A nanobody against 3-dehydroquinate dehydratase

The binder covers a patch of a Bacteroidota 3-dehydroquinate dehydratase made of a helix, the loop after it and a neighbouring strand. All structures here are computed, and the effect of each change is inferred from prediction rather than measured.

Target: MKIKIMNGPNLNLLGTRQPELYGSTRFEDYFATLSAHFPEVTLSYFQSNHEGALIDELQLMIGQYDGLILNPAAYGHTSIALADALACLDMPIIEVHISDIYQREAYRQHTYTAAYAQHMITGKGLEGYKEAIEKLLRKS

Starting nanobody: QLQLVESGGGLVQAGGSLRLSCTASGSLYLMGWFRQGPGKEREFVAVIIPSTGNTYYVDSVKGRFTISRDNAKNTLYLQMNSLKSEDTAVYYCAAQELSPELKWYWGKGTRVTVSS

Predicted structure:
């Protein structure tokens, strides 16, 4: 089973940014533990601060992957273009937010990308990514 | 093709120590040890990221097992101290090549038996 994890802007700063909100663990360190927990899954990872790069990577997934785990970060709240790219995908999509977006500013409580996700997981920190993989494996 | 050669398994008394080693060739993203006990699924024991030296352990072995790597020899070690009967398993060396698609490659396994 081939799954891609895509992280939007600023998520390359995990482990140093706002540790009360995002924790103190770098994502590439956490990604290694995910790989170890799910050795039957072919995992890949992409992160960009650039909206267009995220869209280009999504387009490359068409016909190539069995699942997408997307943390769109701020672009989930602002990017119709990213959401339109998700509409073109042919695999299940799970949206993840590390923080509980429903406990934050009102402008963070809606995402355009959620329209194309089968599940939304919020407020579980990095464990939200592990739960997302588990949900994809149960649906396969 | 990535090749993994394990050694160091055997029979040991509870409370004893054992050191596993594994040689691997190639550009590696992640290396580690997994184990499969009787009637259990394979679980990770410890992993190391070669580029940073960062290590991660399953909770049941923290403080007792130490993973390490000799970068010059591409040799992975697992020092197992304070062994318990529940550590009895076949231990597998495993690695992921540095590539866009991270697949696991497995050794043949080495048996560790902890007698009471």
């Amino acid at each position: 089973m081939k799954i891609k994890i895509m992280n939007g802007p600023n998520l390359n700063l995990l482990g140093t940014r706002q540790p009360e909100l995002y924790g103190s663990t770098r994502f590439e360190d956490y990604f290694a533990t995910l790989s170890a927990h799910f050795p039957e899954v072919t995992l890949s990872y992409f992160q960009s601060n650039h909206e267009g790069a995220l869209i280009d990577e999504l387009q490359l997934m068409i016909g190539q992957y069995d699942g997408l785990i997307l943390n769109p970060a701020a672009y989930g709240h602002t990017s119709i273009a990213l959401a339109d790219a998700l509409a073109c995908l042919d695999m299940p999509i799970i949206e993840v937010h590390i923080s509980d977006i429903y406990q934050r500013e009102a402008y963070r409580q809606h995402t355009y990308t959620a329209a194309y996700a089968q599940h939304m997981i919020t407020g579980k920190g990095l464990e939200g990514y592990k739960e997302a993989i588990e949900k994809l494996l149960r649906k396969s | 093709q990535l090749q993994l050669v394990e050694s160091g398994g055997g029979l040991v008394q509870a409370g004893g120590s054992l050191r596993l080693s594994c040689t691997a060739s190639g550009s590696l993203y992640l290396m580690g040890w997994f184990r499969q006990g009787p009637g259990k699924e394979r679980e990770f024991v410890a992993v190391i990221i070669p580029s940073t030296g960062n290590t991660y352990y399953v909770d049941s072995v923290k403080g007792r097992f130490t993973i390490s790597r000799d970068n010059a020899k591409n040799t992975l070690y697992l020092q197992m101290n304070s062994l318990k009967s529940e550590d009895t398993a076949v231990y597998y060396c495993a690695a992921q090549e540095l590539s866009p698609e991270l697949k696991w490659y497995w050794g043949k396994g080495t048996r560790v038996t902890v007698s009471s």

Numbering is sequential along each chain, with no antibody scheme. The target's helix presents E28, D29, F31, A32, T33, S35, A36 and H37, its loop P39, and its strand T42 to Y45. Every change is made in the binder, on the best design so far, called the current lead.

Trial 1, V47→M/L102→K, ranks far lower than the starting design. Originally, V47 grazes the target's A36, while L102 rests on the target's F31 and forms a backbone hydrogen bond with L43. The variant cannot be placed reliably. A charge beside an aromatic patch or a longer side chain against the helix could be responsible.

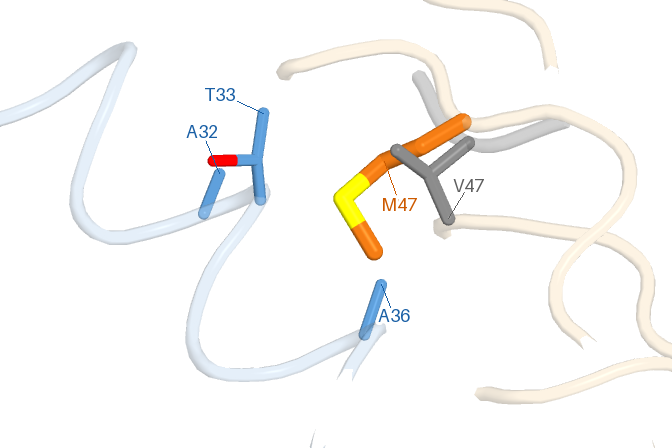
V47→M laid onto the earlier pose near target A32, T33 and A36, with the old side chain gray, the new one orange and target residues blue. The close-ups each come from a single predicted structure, whose polar contacts are dashed; the text follows the consensus of the predictions, so the two can differ.

Trial 2, Y29→W/P50→V, is expected to enhance affinity. Y29 lies against the target's F31, and the broader tryptophan ring covers A32 as well. Position 50 has no lasting contact before or after, so tryptophan is the likelier contributor, though it is not tested alone. Both changes carry forward.

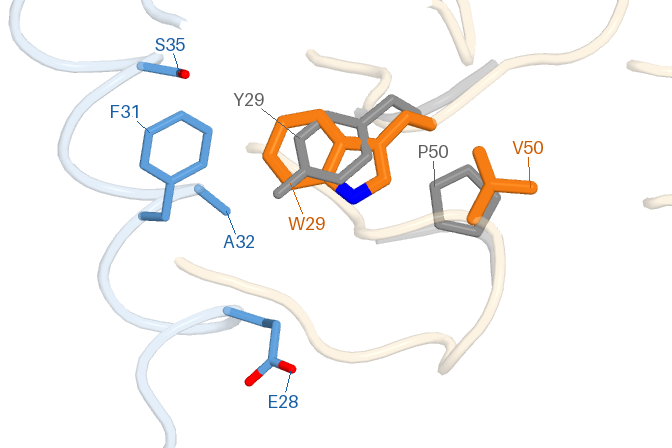
Y29→W/P50→V with target E28, F31, A32 and S35.

Trial 3, V47→A/L102→I, is predicted to diminish binding sharply. In the current lead, V47 meets the target's A36 and L102 its F31; the variant has no dependable placement. Alanine may leave a gap, and isoleucine, branching close to the backbone, may fit poorly despite being as hydrophobic as leucine.

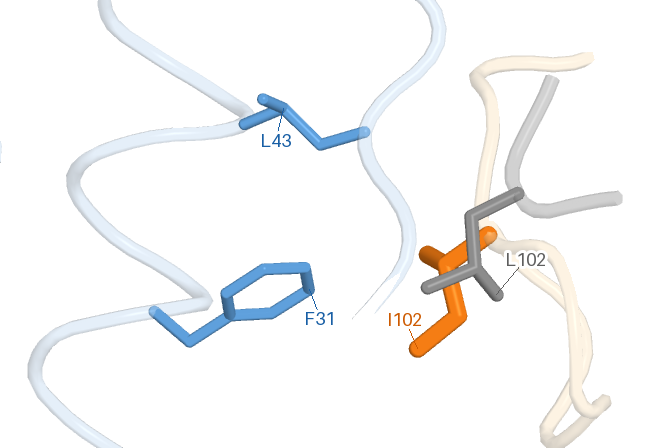
L102→I with target F31 and L43.

In trial 4, V47→L ranks lower. Leucine keeps valine's contact with the target's A36 and adds A32, while the binder's I49 and W104 also gain contacts. These gains do not explain the decline, but the larger side chain may crowd the helix.

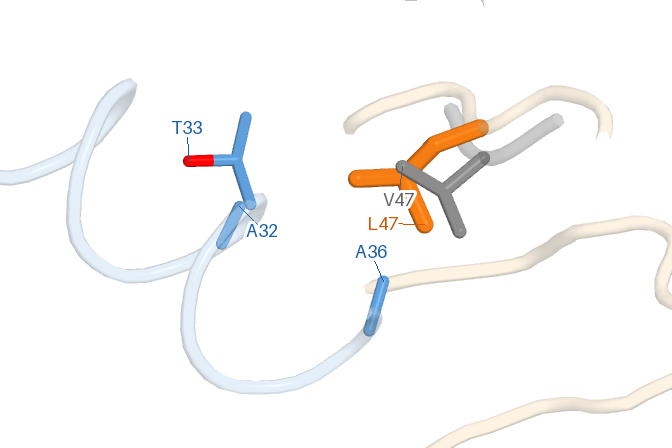
V47→L with target A32, T33 and A36.

Trial 5, W29→Y/E101→P, is expected to reduce affinity. Tyrosine only skims the target's E28, F31 and A32, whereas tryptophan sits firmly on the last two. Proline brushes the target's T42, where glutamate has no stable partner. Looser aromatic packing is a plausible cause, although proline may also constrain its loop.

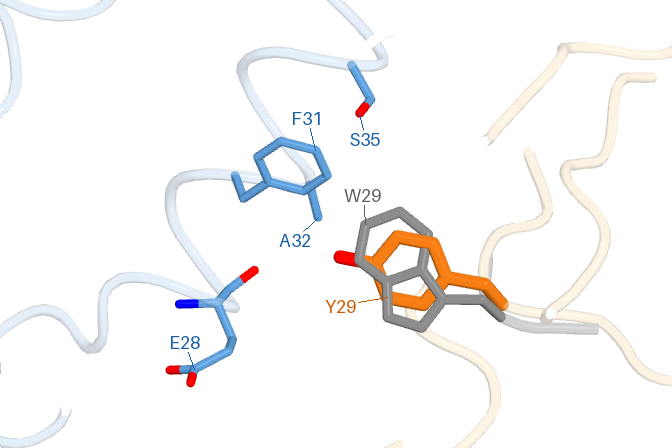
W29→Y with target E28, F31, A32 and S35.

Trial 6, I49→Y/Q96→H, ranks far lower. Beforehand, I49 presses on the target's A32 and Q96 lightly touches its S35; afterwards, no binding arrangement is predicted with confidence. Either new ring may be too bulky so near the helix.

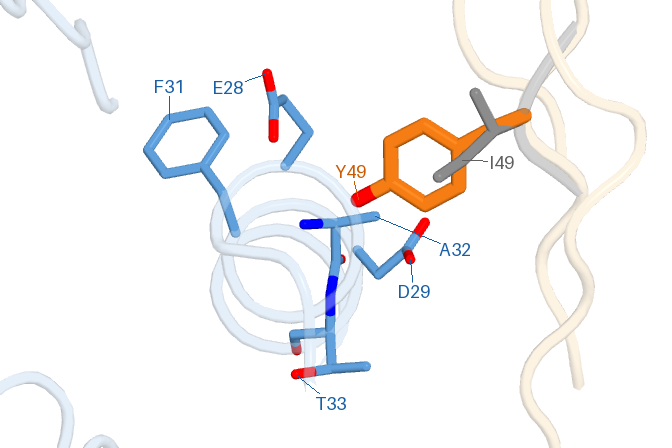
I49→Y laid onto the earlier pose, with target E28, D29, F31, A32 and T33.

In trial 7, L30→I/Y56→H is predicted to diminish binding. Isoleucine still touches the target's A32, and histidine preserves tyrosine's hydrogen bond to the target's D29 and its packing against D29 and T33. Elsewhere, binder V47 loses target A36 while other contacts form, leaving no clear explanation.

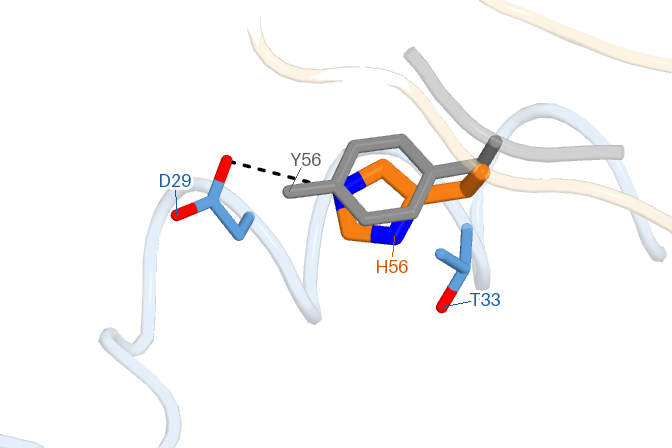
Y56→H with target D29 and T33.

Trial 8, L30→E, ranks lower. Both side chains touch the target's A32, and the variant even gains hydrogen bonds elsewhere, to the target's Y65 and S35. The likely cost is stripping water from a charged group to set it against a methyl group.

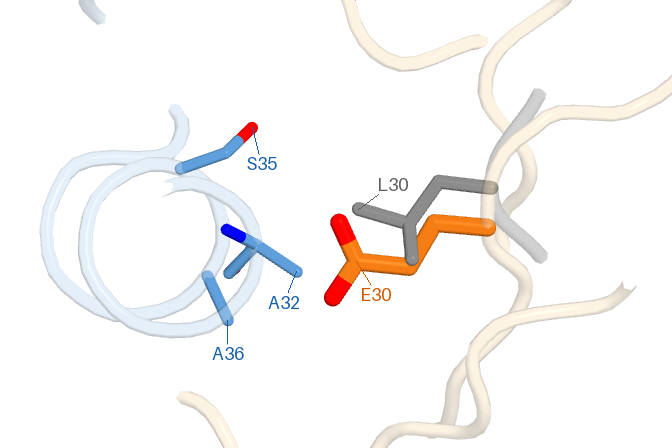
L30→E with target A32, S35 and A36.

Trial 9, E101→L/L102→F, is predicted to boost binding, and becomes the current lead. Unlike the glutamate, L101 settles against the target's K2, T42 and Y65. F102 retains the contact with target F31, adds packing against L43, and restores the backbone hydrogen bond to L43 seen at the start. Together the changes appear to extend nonpolar coverage onto the strand, though their shares cannot be separated.

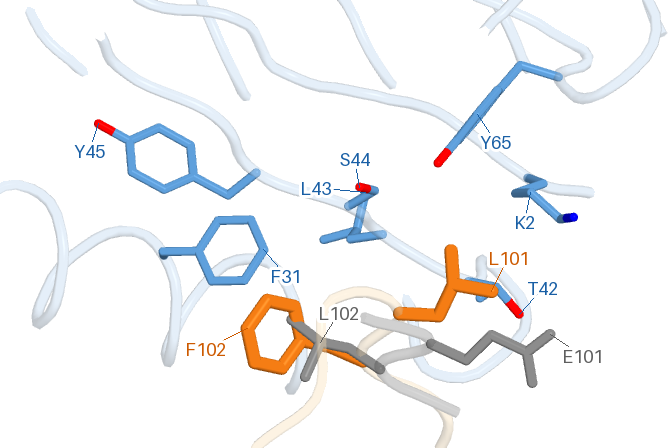
E101→L/L102→F with target K2, F31, T42, L43, S44, Y45 and Y65.

Trial 10, L30→F/V47→I, is expected to reduce affinity greatly. F30 reaches the target's S35 as well as A32, and position 47 shifts from the target's A36 to A32 and T33. Despite some gains elsewhere, binder I49, P100 and L101 lose their respective contacts with target A32, S44 and K2. Extra bulk over the helix seems to push the wider interface out of alignment.

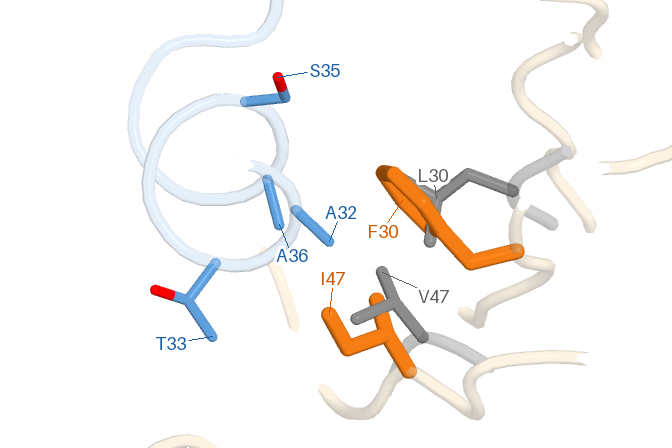
L30→F/V47→I with target A32, T33, S35 and A36.

Trial 11, P100→I/F102→Y, ranks about level, so the current lead stays. The backbone hydrogen bonds to the target's S44 and L43 persist, and tyrosine still covers its F31, though it no longer packs against L43. Backbone bonds can survive a side-chain swap, which may account for this tolerance.

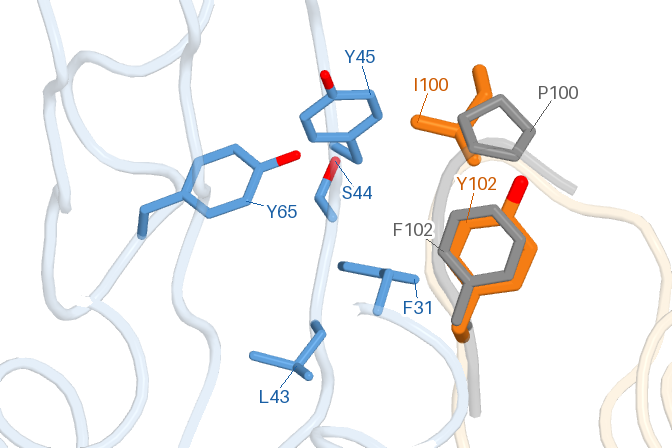
P100→I/F102→Y with target F31, L43, S44, Y45 and Y65.

With L30→I/P100→G, trial 12 ranks lower. Both positions keep their contacts, with the target's A32 and S44 respectively, so the contacts offer no reason. Glycine may loosen the loop, or isoleucine may fit less well; L30→I also appears in trial 7, but never alone.

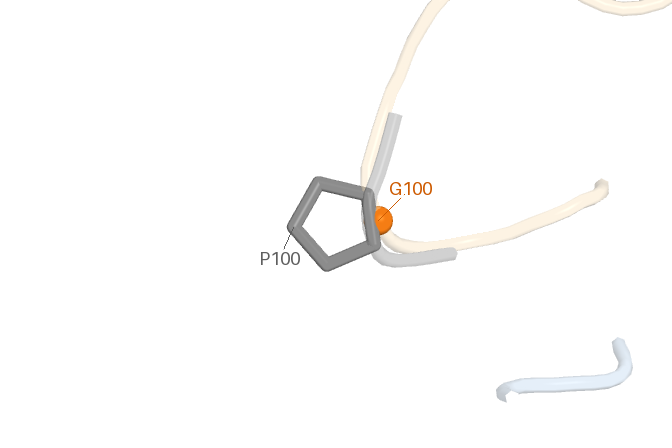
P100→G, with no target residue close enough to draw.

Trial 13, N54→Y, is expected to enhance affinity and is carried forward. Asparagine's hydrogen bond to the target's D29 gives way to packing against the same residue. Binder Y56 now touches and hydrogen bonds to target H37, and binder Q96 bonds to target S35, while binder F34 and I49 each lose a contact. An exposed hydrogen bond competes with water, so broader packing and a small resettling may be worth more.

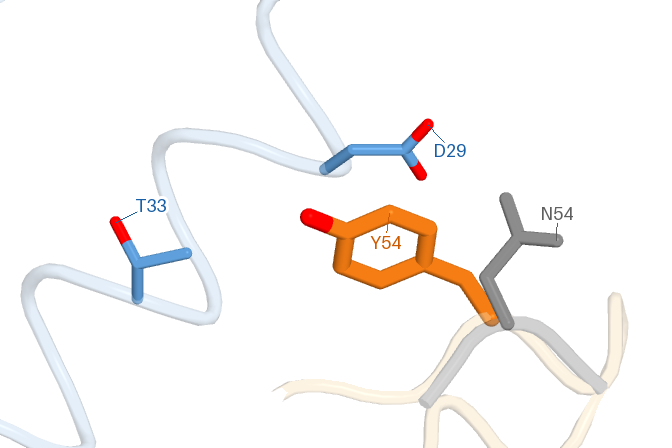
N54→Y with target D29 and T33.

In trial 14, W104→L is predicted to diminish binding severely. Tryptophan spans the target's S35 and P39 and hydrogen bonds to the S35 backbone. Leucine has neither the flat surface nor the ring NH, which probably explains why the variant finds no convincing position.

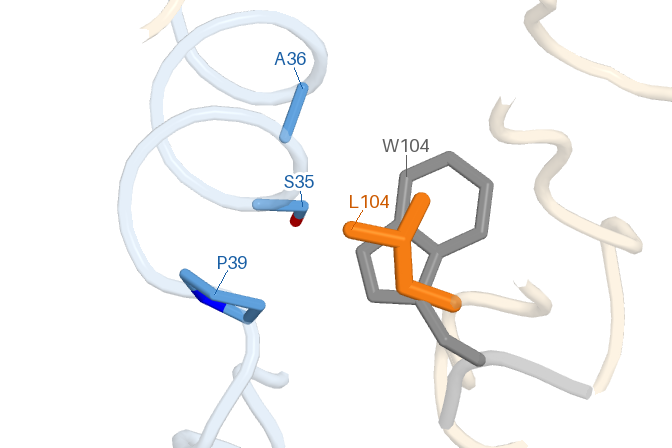
W104→L with target S35, A36 and P39.

Trial 15, V47→E, ranks far lower. Valine sits against the target's A36, whereas the glutamate variant cannot be placed with confidence. A longer, charged side chain presumably suits this tight, nonpolar spot poorly.

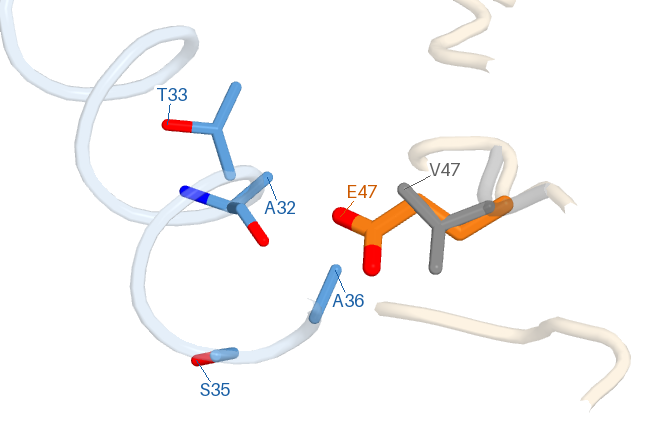
V47→E laid onto the earlier pose, with target A32, T33, S35 and A36.

The best design is that of trial 13, which carries Y29→W/P50→V/N54→Y/E101→L/L102→F. It ranks far higher than the start, and its interface is predicted with confidence.

Final nanobody: QLQLVESGGGLVQAGGSLRLSCTASGSLWLMGWFRQGPGKEREFVAVIIVSTGYTYYVDSVKGRFTISRDNAKNTLYLQMNSLKSEDTAVYYCAAQELSPLFKWYWGKGTRVTVSS

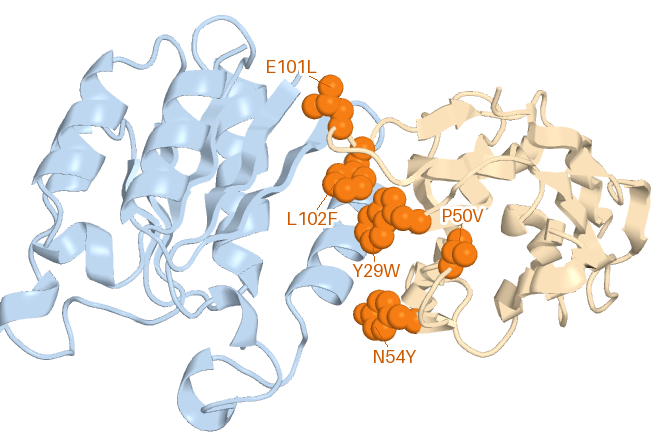
The final complex, with the target pale blue, the binder pale orange and side chains that differ from the start as orange spheres.

Against this target, the predictions favor aromatic side chains around a closely fitted aliphatic centre. The binder's L30, V47 and I49 cover the target's A32 and A36. Around them, binder W29 and F102 share target F31, Y54 and Y56 lie along the helix, and W104 joins F34 and W106 on target P39. At the strand, the preferred design pairs a nonpolar L101 with backbone hydrogen bonds from positions 100 and 102, where isoleucine and tyrosine together are tolerated.

The predictions disfavor glutamate at binder positions 30 and 47, and leucine in place of W104. Every variant that replaces L30, V47 or I49 ranks lower, although many carry a second change. Added bulk over the target's alanines fares poorly even when it creates new contacts.